# Shaping a minibinder against DksA

How can a small protein grip a surface where oily side chains lie among acids and bases? Burying nonpolar groups favors association, but burying a charge without a partner is costly. That is the problem posed by this largely helical site on the RNA polymerase-binding transcription factor DksA. The binder has 71 residues and faces the site with two helices.

Target sequence: MTAEPNFDEIPAYIPKKGEEFMSAGQLKHFILKLKVWREQLVFEAESTINHIQEDSAPVADINDRATIEEEFALELRTRDRERKLINKIDKTLHLIDMGDYGYCKTCGIEIALNRLEARPTADKCIDCKTVEERKEI

Starting binder: QSFENRPDLTRYDRAFYKAVYLVLERLLKYSDEQLKRHRKTVESILKVIEKELDDERIREKYEEVKRIINR

Folding the sequences together gives this model.
């Protein structure tokens, strides 16, 4: 199970000529995207929580290792990723509420609309994100 | 276990905490020998959980599994 966004039902925002960055129309658009994405993640998390049964698991050799890895480790990583994404969405909605959405937290420039359209929770411009990824190496 | 009585937690936090609790409970149903035999897999699970956990029930089970595989 993956927590990737599905925005097929929300067309990309097309700004009008001369429209200011993070206009009311742009903010309304990104609020809608964030809320739809949040609902998808919450639904996914609730739908799979009952996947882990309360009953005793049989005790076995090689098959138990595969079960442990596939059901337990993957399930927890999926749930943890979903939880972190939901937290990030909530923080982004808070930024919109405070009037701070759309600006790189490292250098302060406007984050390109096409980047926000693909990743509405982006909090760094592409240049600062590239620097961050090099540090992880 | 139900975490629905934790109003400080969002719905998705409760779902995660419930999943963590159930995984740890099921791990503890394995024998100590089986857990030690699969130590690397169990450690991978514990690594996902190992951040500060804000629940005493989860922490107790986490520490018990950790003690078994390190014994």
């Amino acid at each position: 199970m993956t927590a990737e966004p599905n925005f097929d039902e929300i067309p990309a925002y097309i700004p009008k000529k001369g429209e200011e960055f993070m206009s009311a129309g742009q903010l309304k658009h990104f609020i809608l995207k964030l809320k739809v994405w949040r609902e998808q993640l919450v639904f996914e998390a609730e739908s799979t929580i009952n996947h882990i049964q309360e009953d005793s698991a049989p005790v076995a050799d090689i098959n138990d290792r595969a079960t442990i890895e596939e059901e337990f480790a993957l399930e927890l990583r999926t749930r943890d990723r979903e939880r972190k994404l939901i937290n990030k969405i909530d923080k982004t909605l808070h930024l919109i509420d405070m009037g701070d959405y759309g600006y790189c937290k490292t250098c302060g420039i406007e984050i390109a609309l096409n980047r926000l359209e693909a990743r509405p929770t982006a909090d760094k411009c592409i240049d600062c994100k590239t620097v961050e990824e090099r540090k992880e190496i | 276990q139900s975490f629905e009585n934790r109003p400080d937690l969002t719905r998705y936090d409760r779902a995660f905490y419930k999943a963590v609790y159930l995984v740890l409970e099921r791990l503890l149903k394995y024998s100590d020998e089986q857990l030690k035999r699969h130590r690397k897999t169990v450690e991978s699970i514990l690594k996902v959980i190992e951040k500060e956990l804000d629940d005493e029930r989860i922490r107790e089970k986490y520490e018990e599994v950790k003690r078994i595989i390190n014994r």

All structures and outcomes here are computed rather than measured, with each effect drawn from a comparison of modelled interfaces. Every step mutates the parent, meaning the best design so far, and only an improvement replaces it.

## Step 1: K18F and K29H

On binder helix 1, Lys18 has no stable target contact, and Lys29 grazes the target's Glu54 and Ser56. What happens when they become phenylalanine and histidine?

Prediction: The variant is a poorer predicted binder and is dropped. It cannot be placed reliably on the target, and the lysines' sparse contacts do not explain why.

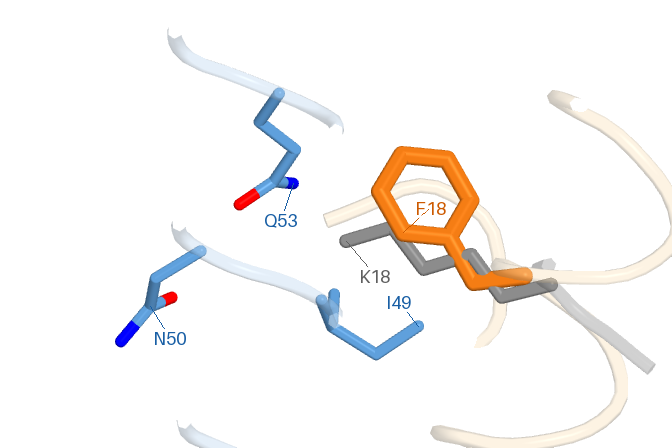
K18F beside target Ile49, Asn50 and Gln53, with the old side chain gray, the new one orange and target residues blue. Only one of the repeated predictions is pictured each time, with dashes for its possible hydrogen bonds; the text counts only contacts that most of the models share.

## Step 2: I49E

Binder Ile49, on helix 2, rests against target Leu76. How does glutamate fare there?

Prediction: Predicted affinity decreases, so isoleucine stays. No dependable binding mode emerges, probably because a carboxylate beside leucine gives up water without gaining a polar partner.

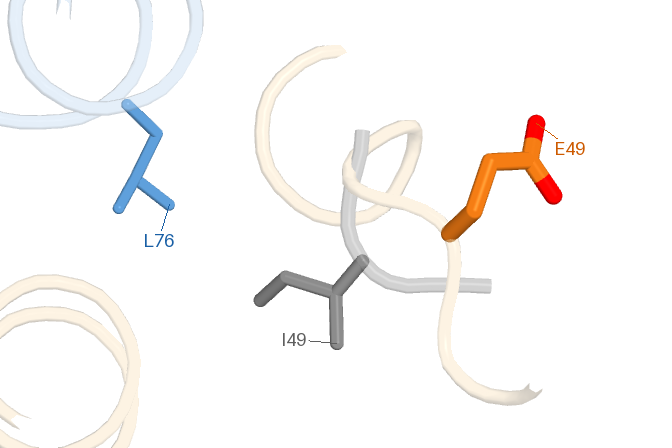
I49E near target Leu76, with the variant overlaid on the parent's pose.

## Step 3: Y30F

Tyr30, in a binder loop, brushes target Pro58, Val59 and Phe72. What follows from removing its hydroxyl?

Prediction: The predicted effect is negative, and the parent stands. The binder's placement becomes uncertain. The hydroxyl seems to matter, though these light contacts do not show how.

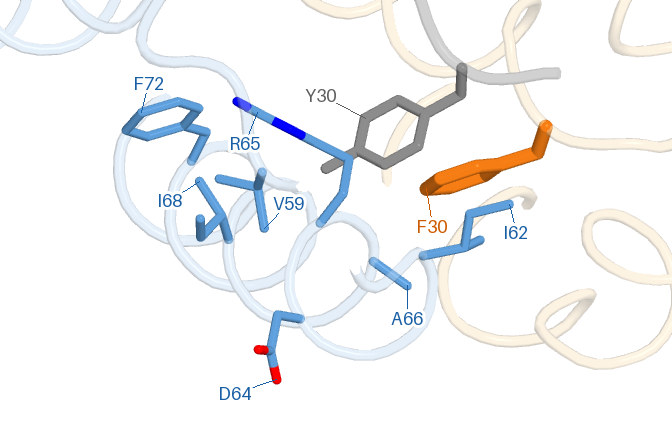
Y30F among target residues including Val59, Ile68 and Phe72.

## Step 4: F16E and I45W

Binder Phe16, on helix 1, lies against target Arg79, Asp80 and Arg83. Binder Ile45, on helix 2, meets target Phe72 and Ala73. What do glutamate and tryptophan do in their places?

Prediction: Predicted affinity is far lower, and both mutations are discarded. The model finds no convincing complex. Lost nonpolar cover at position 16 or crowding at position 45 could each be responsible.

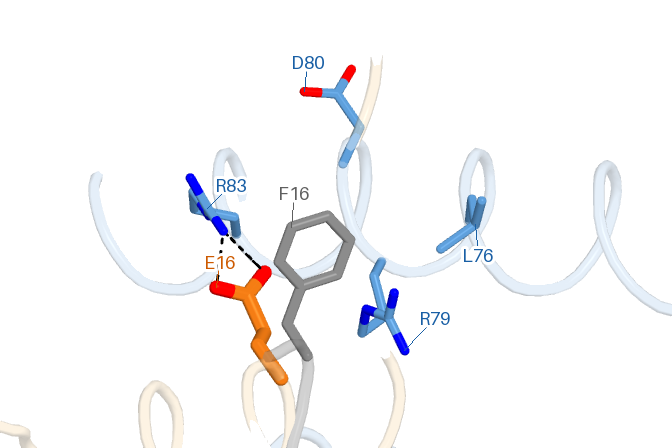
F16E with target Leu76, Arg79, Asp80 and Arg83.

## Step 5: Y12S and I49A

Tyr12, on binder helix 1, contacts target Arg83 and Ile86, while binder Ile49 contacts target Leu76. How does the design respond when both shrink?

Prediction: Predicted binding is reduced, so the parent remains. The variant has no reliable pose. Serine and alanine probably offer too little packing surface, but their effects cannot be separated.

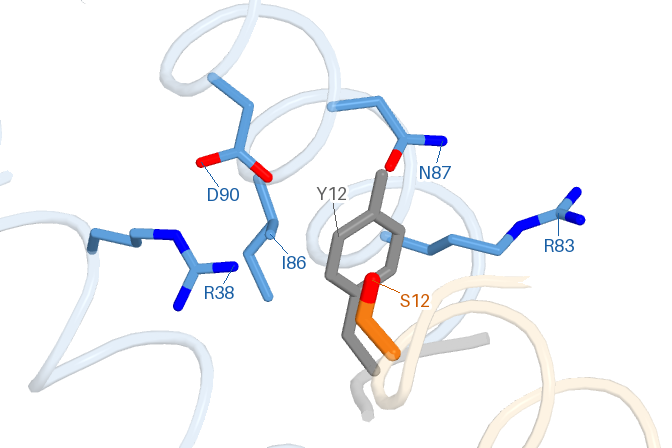
Y12S near target residues including Arg83 and Ile86.

## Step 6: A19I

Ala19, on binder helix 1, only just reaches target Ile52, Leu76 and Arg79. What does a larger, branched side chain do?

Prediction: Predicted affinity increases, and A19I enters the parent. Ile19 nestles against target Ala45, Thr48, Ile49 and Arg79, apparently filling space that alanine leaves open.

Elsewhere, binder Arg11 gains a salt bridge to target Glu39, and binder Tyr12 reaches target Leu41 and hydrogen-bonds to the Arg79 backbone. Binder Leu27 and Thr41 lose their packing against target Phe72 and Ile68, respectively.

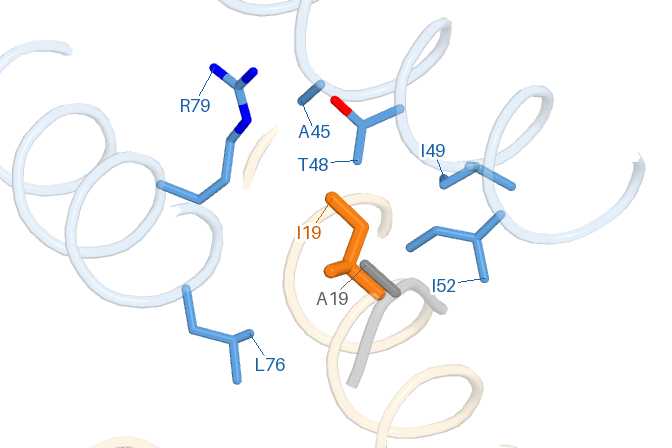
A19I with target Ala45, Thr48, Ile49, Ile52, Leu76 and Arg79.

## Step 7: I19A and V20I

Binder Ile19 contacts target Ala45, Thr48, Ile49 and Arg79, and its neighbor Val20 skims target Leu76. What if position 19 shrinks while position 20 grows?

Prediction: This is a poorer predicted binder and is set aside. Ala19 makes only glancing contacts, and Ile20 still just skims target Leu76. Bulk at position 20 seems no substitute for packing at position 19.

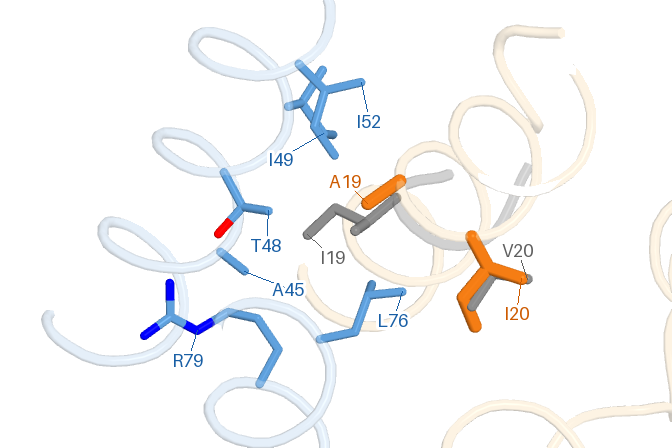
I19A and V20I near target residues including Ala45, Ile49 and Leu76.

## Step 8: F16N

The ring of binder Phe16 covers parts of target Arg79, Asp80 and Arg83. How does asparagine compare?

Prediction: Predicted affinity is lower, so Phe16 is retained. Asn16 hardly reaches the two arginines, and binder Tyr12 loses a hydrogen bond to target Glu82. Charged side chains have hydrocarbon stems, which a short, polar amide probably covers poorly.

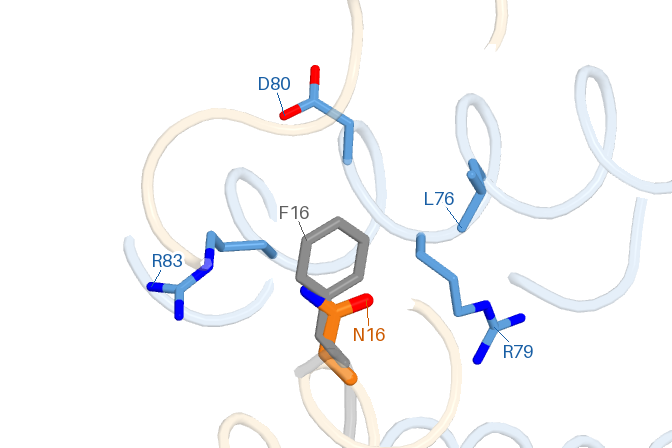
F16N with target Leu76, Arg79, Asp80 and Arg83.

## Step 9: D13Y

Asp13, on binder helix 1, lightly touches target Arg83. What is the effect of tyrosine here?

Prediction: Predicted binding is essentially unchanged, and the mutation is not kept. Tyr13 leans on target Arg83 and hydrogen-bonds to Asn87, while binder Arg6 and Asp8 gain salt bridges to target Asp90 and Arg38. These gains may merely offset the loss of an acid near Arg83.

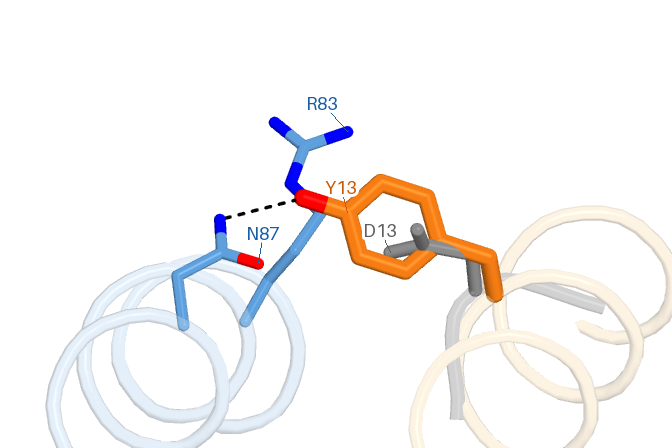
D13Y beside target Arg83 and Asn87.

## Step 10: Y12F

Binder Tyr12 sits among target Leu41, Val42, Ala45, Glu82, Arg83 and Ile86, hydrogen-bonding to Glu82 and the Arg79 backbone. What happens without its hydroxyl?

Prediction: Predicted affinity stays about level, and the parent keeps tyrosine. Phe12 loses both hydrogen bonds but packs against the same residues, suggesting that the ring does most of the work.

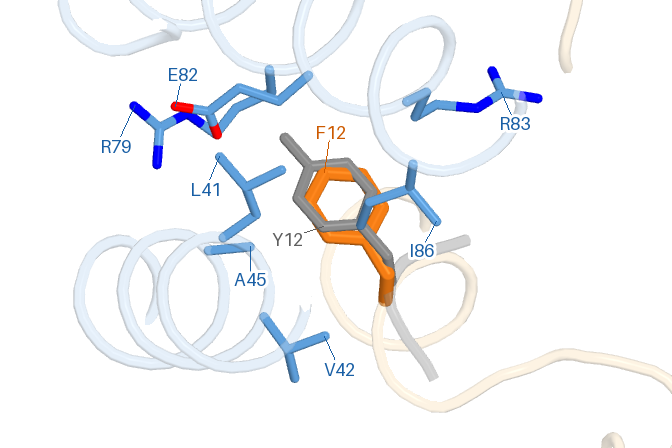
Y12F among target residues including Leu41, Val42, Glu82 and Ile86.

## Step 11: F16M and L35H

Binder Phe16 lies on target Arg79, Asp80 and Arg83, and Leu35, on binder helix 2, grazes target Glu69. How do methionine and histidine fare?

Prediction: The predicted effect is roughly neutral, and neither is adopted. Met16 packs against target Arg79 alone, and His35 has no lasting contact. A long nonpolar chain may stand in for the ring better than asparagine does.

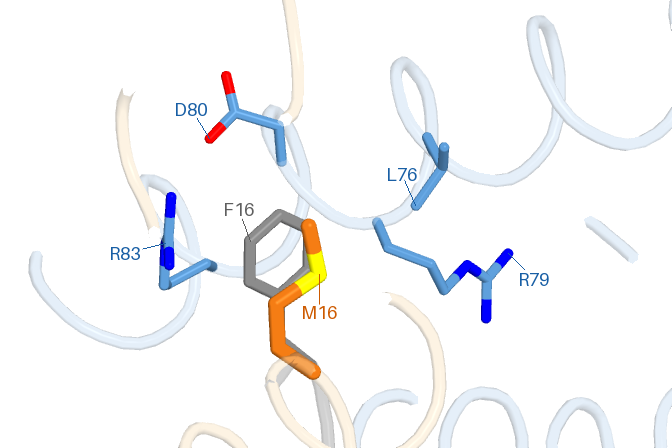
F16M with target Leu76, Arg79, Asp80 and Arg83.

## Step 12: V23E and R26V

On binder helix 1, Val23 contacts target Phe72 and Leu76. Binder Arg26 also rests on Phe72, hydrogen-bonds to the backbone of target Asp55 and lies near the like charge of target Arg65. What do glutamate and valine bring?

Prediction: The variant is a far poorer predicted binder and is abandoned. No trustworthy pose is found. A charge facing the hydrophobic patch and the loss of arginine's contacts are both plausible causes.

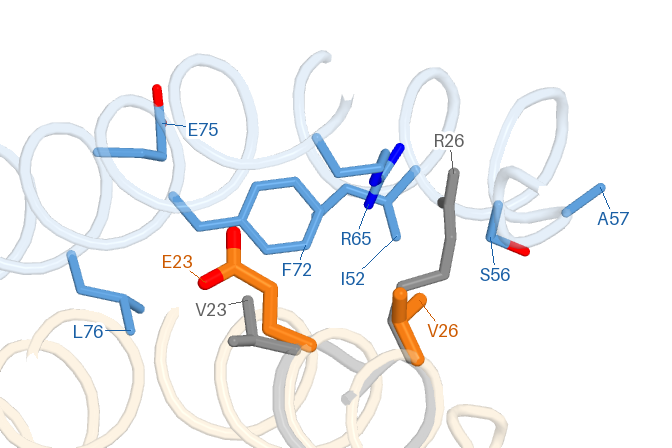
V23E and R26V near target residues including Arg65, Phe72 and Leu76.

## Step 13: L35H

Binder Leu35 makes marginal contact with target Glu69. What does histidine do on its own?

Prediction: Predicted binding is about the same, so leucine stays. His35 makes no persistent target contact, which suggests that this position contributes little.

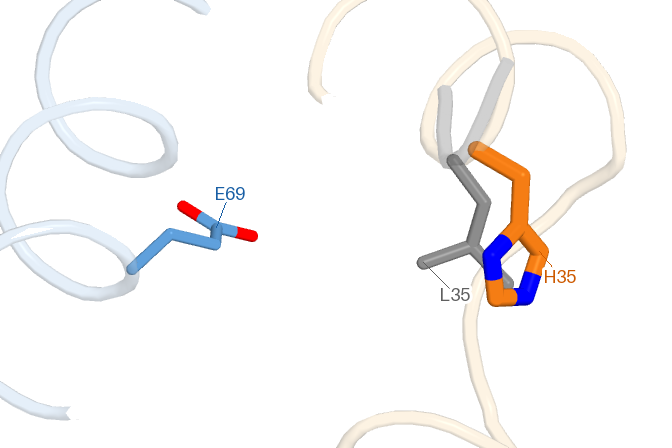
L35H near target Glu69.

## Step 14: I49V

Binder Ile49 presses on target Leu76. What comes of trimming it by one carbon?

Prediction: Predicted affinity is practically unchanged, and the parent continues. Val49 only brushes Leu76. Looser nonpolar contact appears acceptable here, whereas glutamate's charge does not.

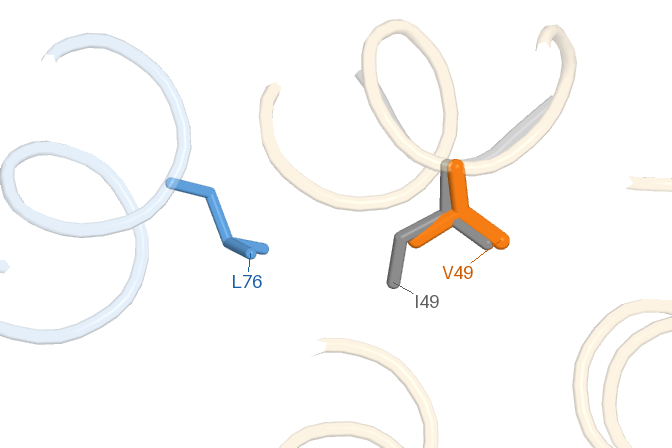
I49V beside target Leu76.

## Step 15: R11D

Arg11, on binder helix 1, forms salt bridges with target Glu39 and Glu46 and lies against Val42. What does reversing its charge do?

Prediction: The result is a better predicted binder and becomes the parent. Asp11 pairs with target Arg38, and binder Ser44 gains a hydrogen bond to target Arg77. A short side chain may be cheaper to immobilize than a flexible arginine, though the contacts alone do not explain the preference.

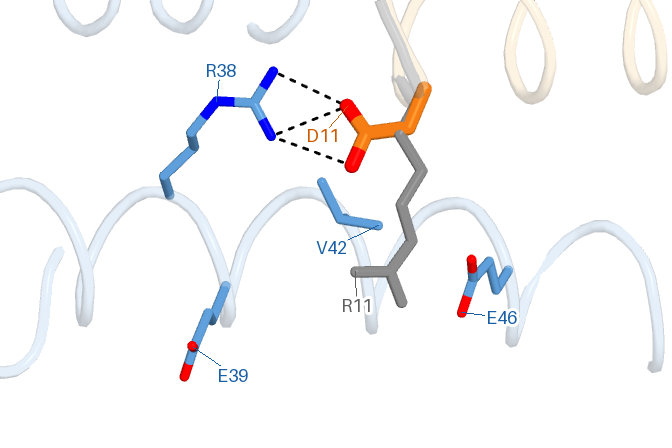
R11D with target Arg38, Glu39, Val42 and Glu46.

## Step 16: D11G

Binder Asp11 forms a salt bridge with target Arg38. How does glycine compare?

Prediction: Predicted affinity decreases sharply, so Asp11 stays. Gly11 has no consistent target contact. The missing ion pair is a likely cause, and glycine may also loosen the helix.

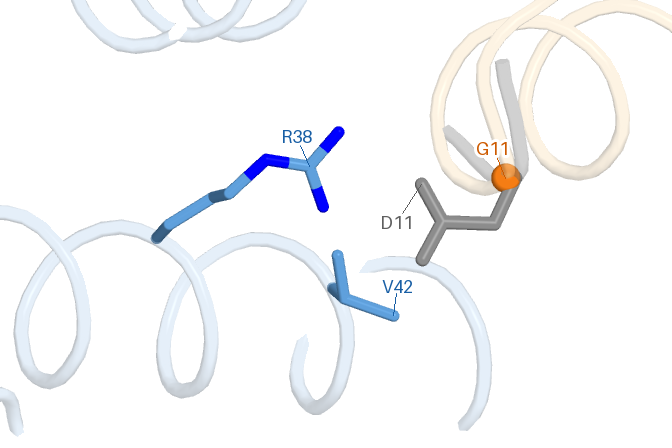
D11G near target Arg38 and Val42.

## Step 17: N5E and D11R

Asn5, in a binder loop, has no regular target partner, while binder Asp11 pairs with target Arg38. What happens with glutamate at position 5 and arginine at position 11?

Prediction: The predicted effect is strongly negative, and neither mutation is kept. Glu5 finds no steady partner, and Arg11 returns to target Glu39, Glu46 and Val42. Step 15 points to the reversal at position 11 as a cause, although N5E may contribute.

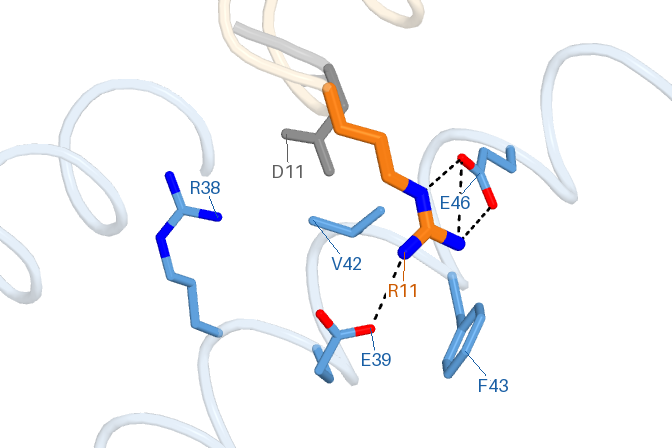
D11R with target Arg38, Glu39, Val42, Phe43 and Glu46.

## Step 18: H38N and E52V

On binder helix 2, His38 contacts target Ala66. Binder Glu52 forms a salt bridge with target Arg83 but also lies near the target's acidic Asp80. How do asparagine and valine fare?

Prediction: Predicted binding is improved, and both mutations are carried forward. Asn38 rests on target Glu69, and Val52 has no stable target contact. Binder Lys51 gains packing and a salt bridge with target Asp80, while binder Ser44 loses its bond to target Arg77. Relief of repulsion near Asp80 is a plausible reason, but neither mutation is tested alone.

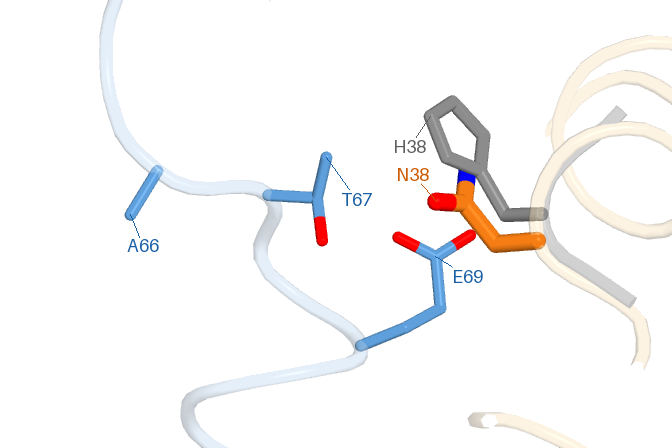
H38N beside target Ala66, Thr67 and Glu69.

## The design with R11D, A19I, H38N and E52V

The best design overall carries these four mutations, and its predicted affinity is far higher than that of the starting binder.

Final binder: QSFENRPDLTDYDRAFYKIVYLVLERLLKYSDEQLKRNRKTVESILKVIEKVLDDERIREKYEEVKRIINR

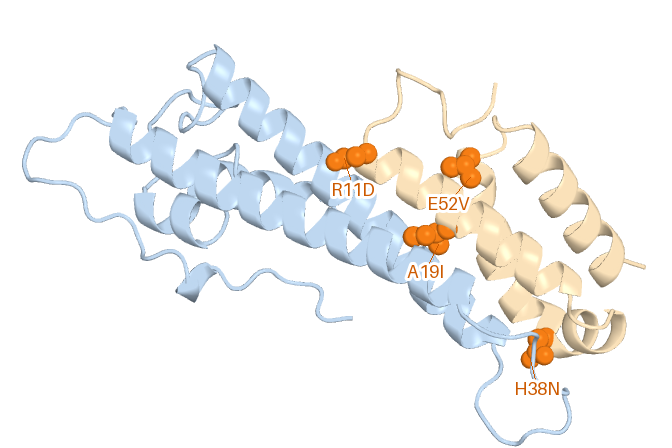
The whole final complex, with the target pale blue, the binder pale orange and the side chains changed by R11D, A19I, H38N and E52V as orange spheres.

## What DksA wants from a binder

The predictions favor nonpolar packing along binder helix 1. Position 12 suits an aromatic ring near target Leu41 and Ile86, with or without a hydroxyl. Position 16 suits phenylalanine or methionine against target Arg79, and position 19 suits isoleucine against target Ala45, Thr48 and Ile49. Binder Val23, Ile45, Val48 and Ile49 cover the target's Phe72 and Leu76 patch, with valine tolerated at position 49.

Around this core, the predictions favor aspartate at binder position 11, facing target Arg38, and the combination of binder Asn38 and Val52. The best model also pairs binder Arg26 with target Asp55, and binder Lys51 with target Asp80.

They disfavor glutamate at binder position 49, a short polar residue at 16, alanine at 19, glycine or arginine at 11, and removal of the Tyr30 hydroxyl. Acids at binder positions 16 and 23 also look risky, though each is tested only alongside another mutation.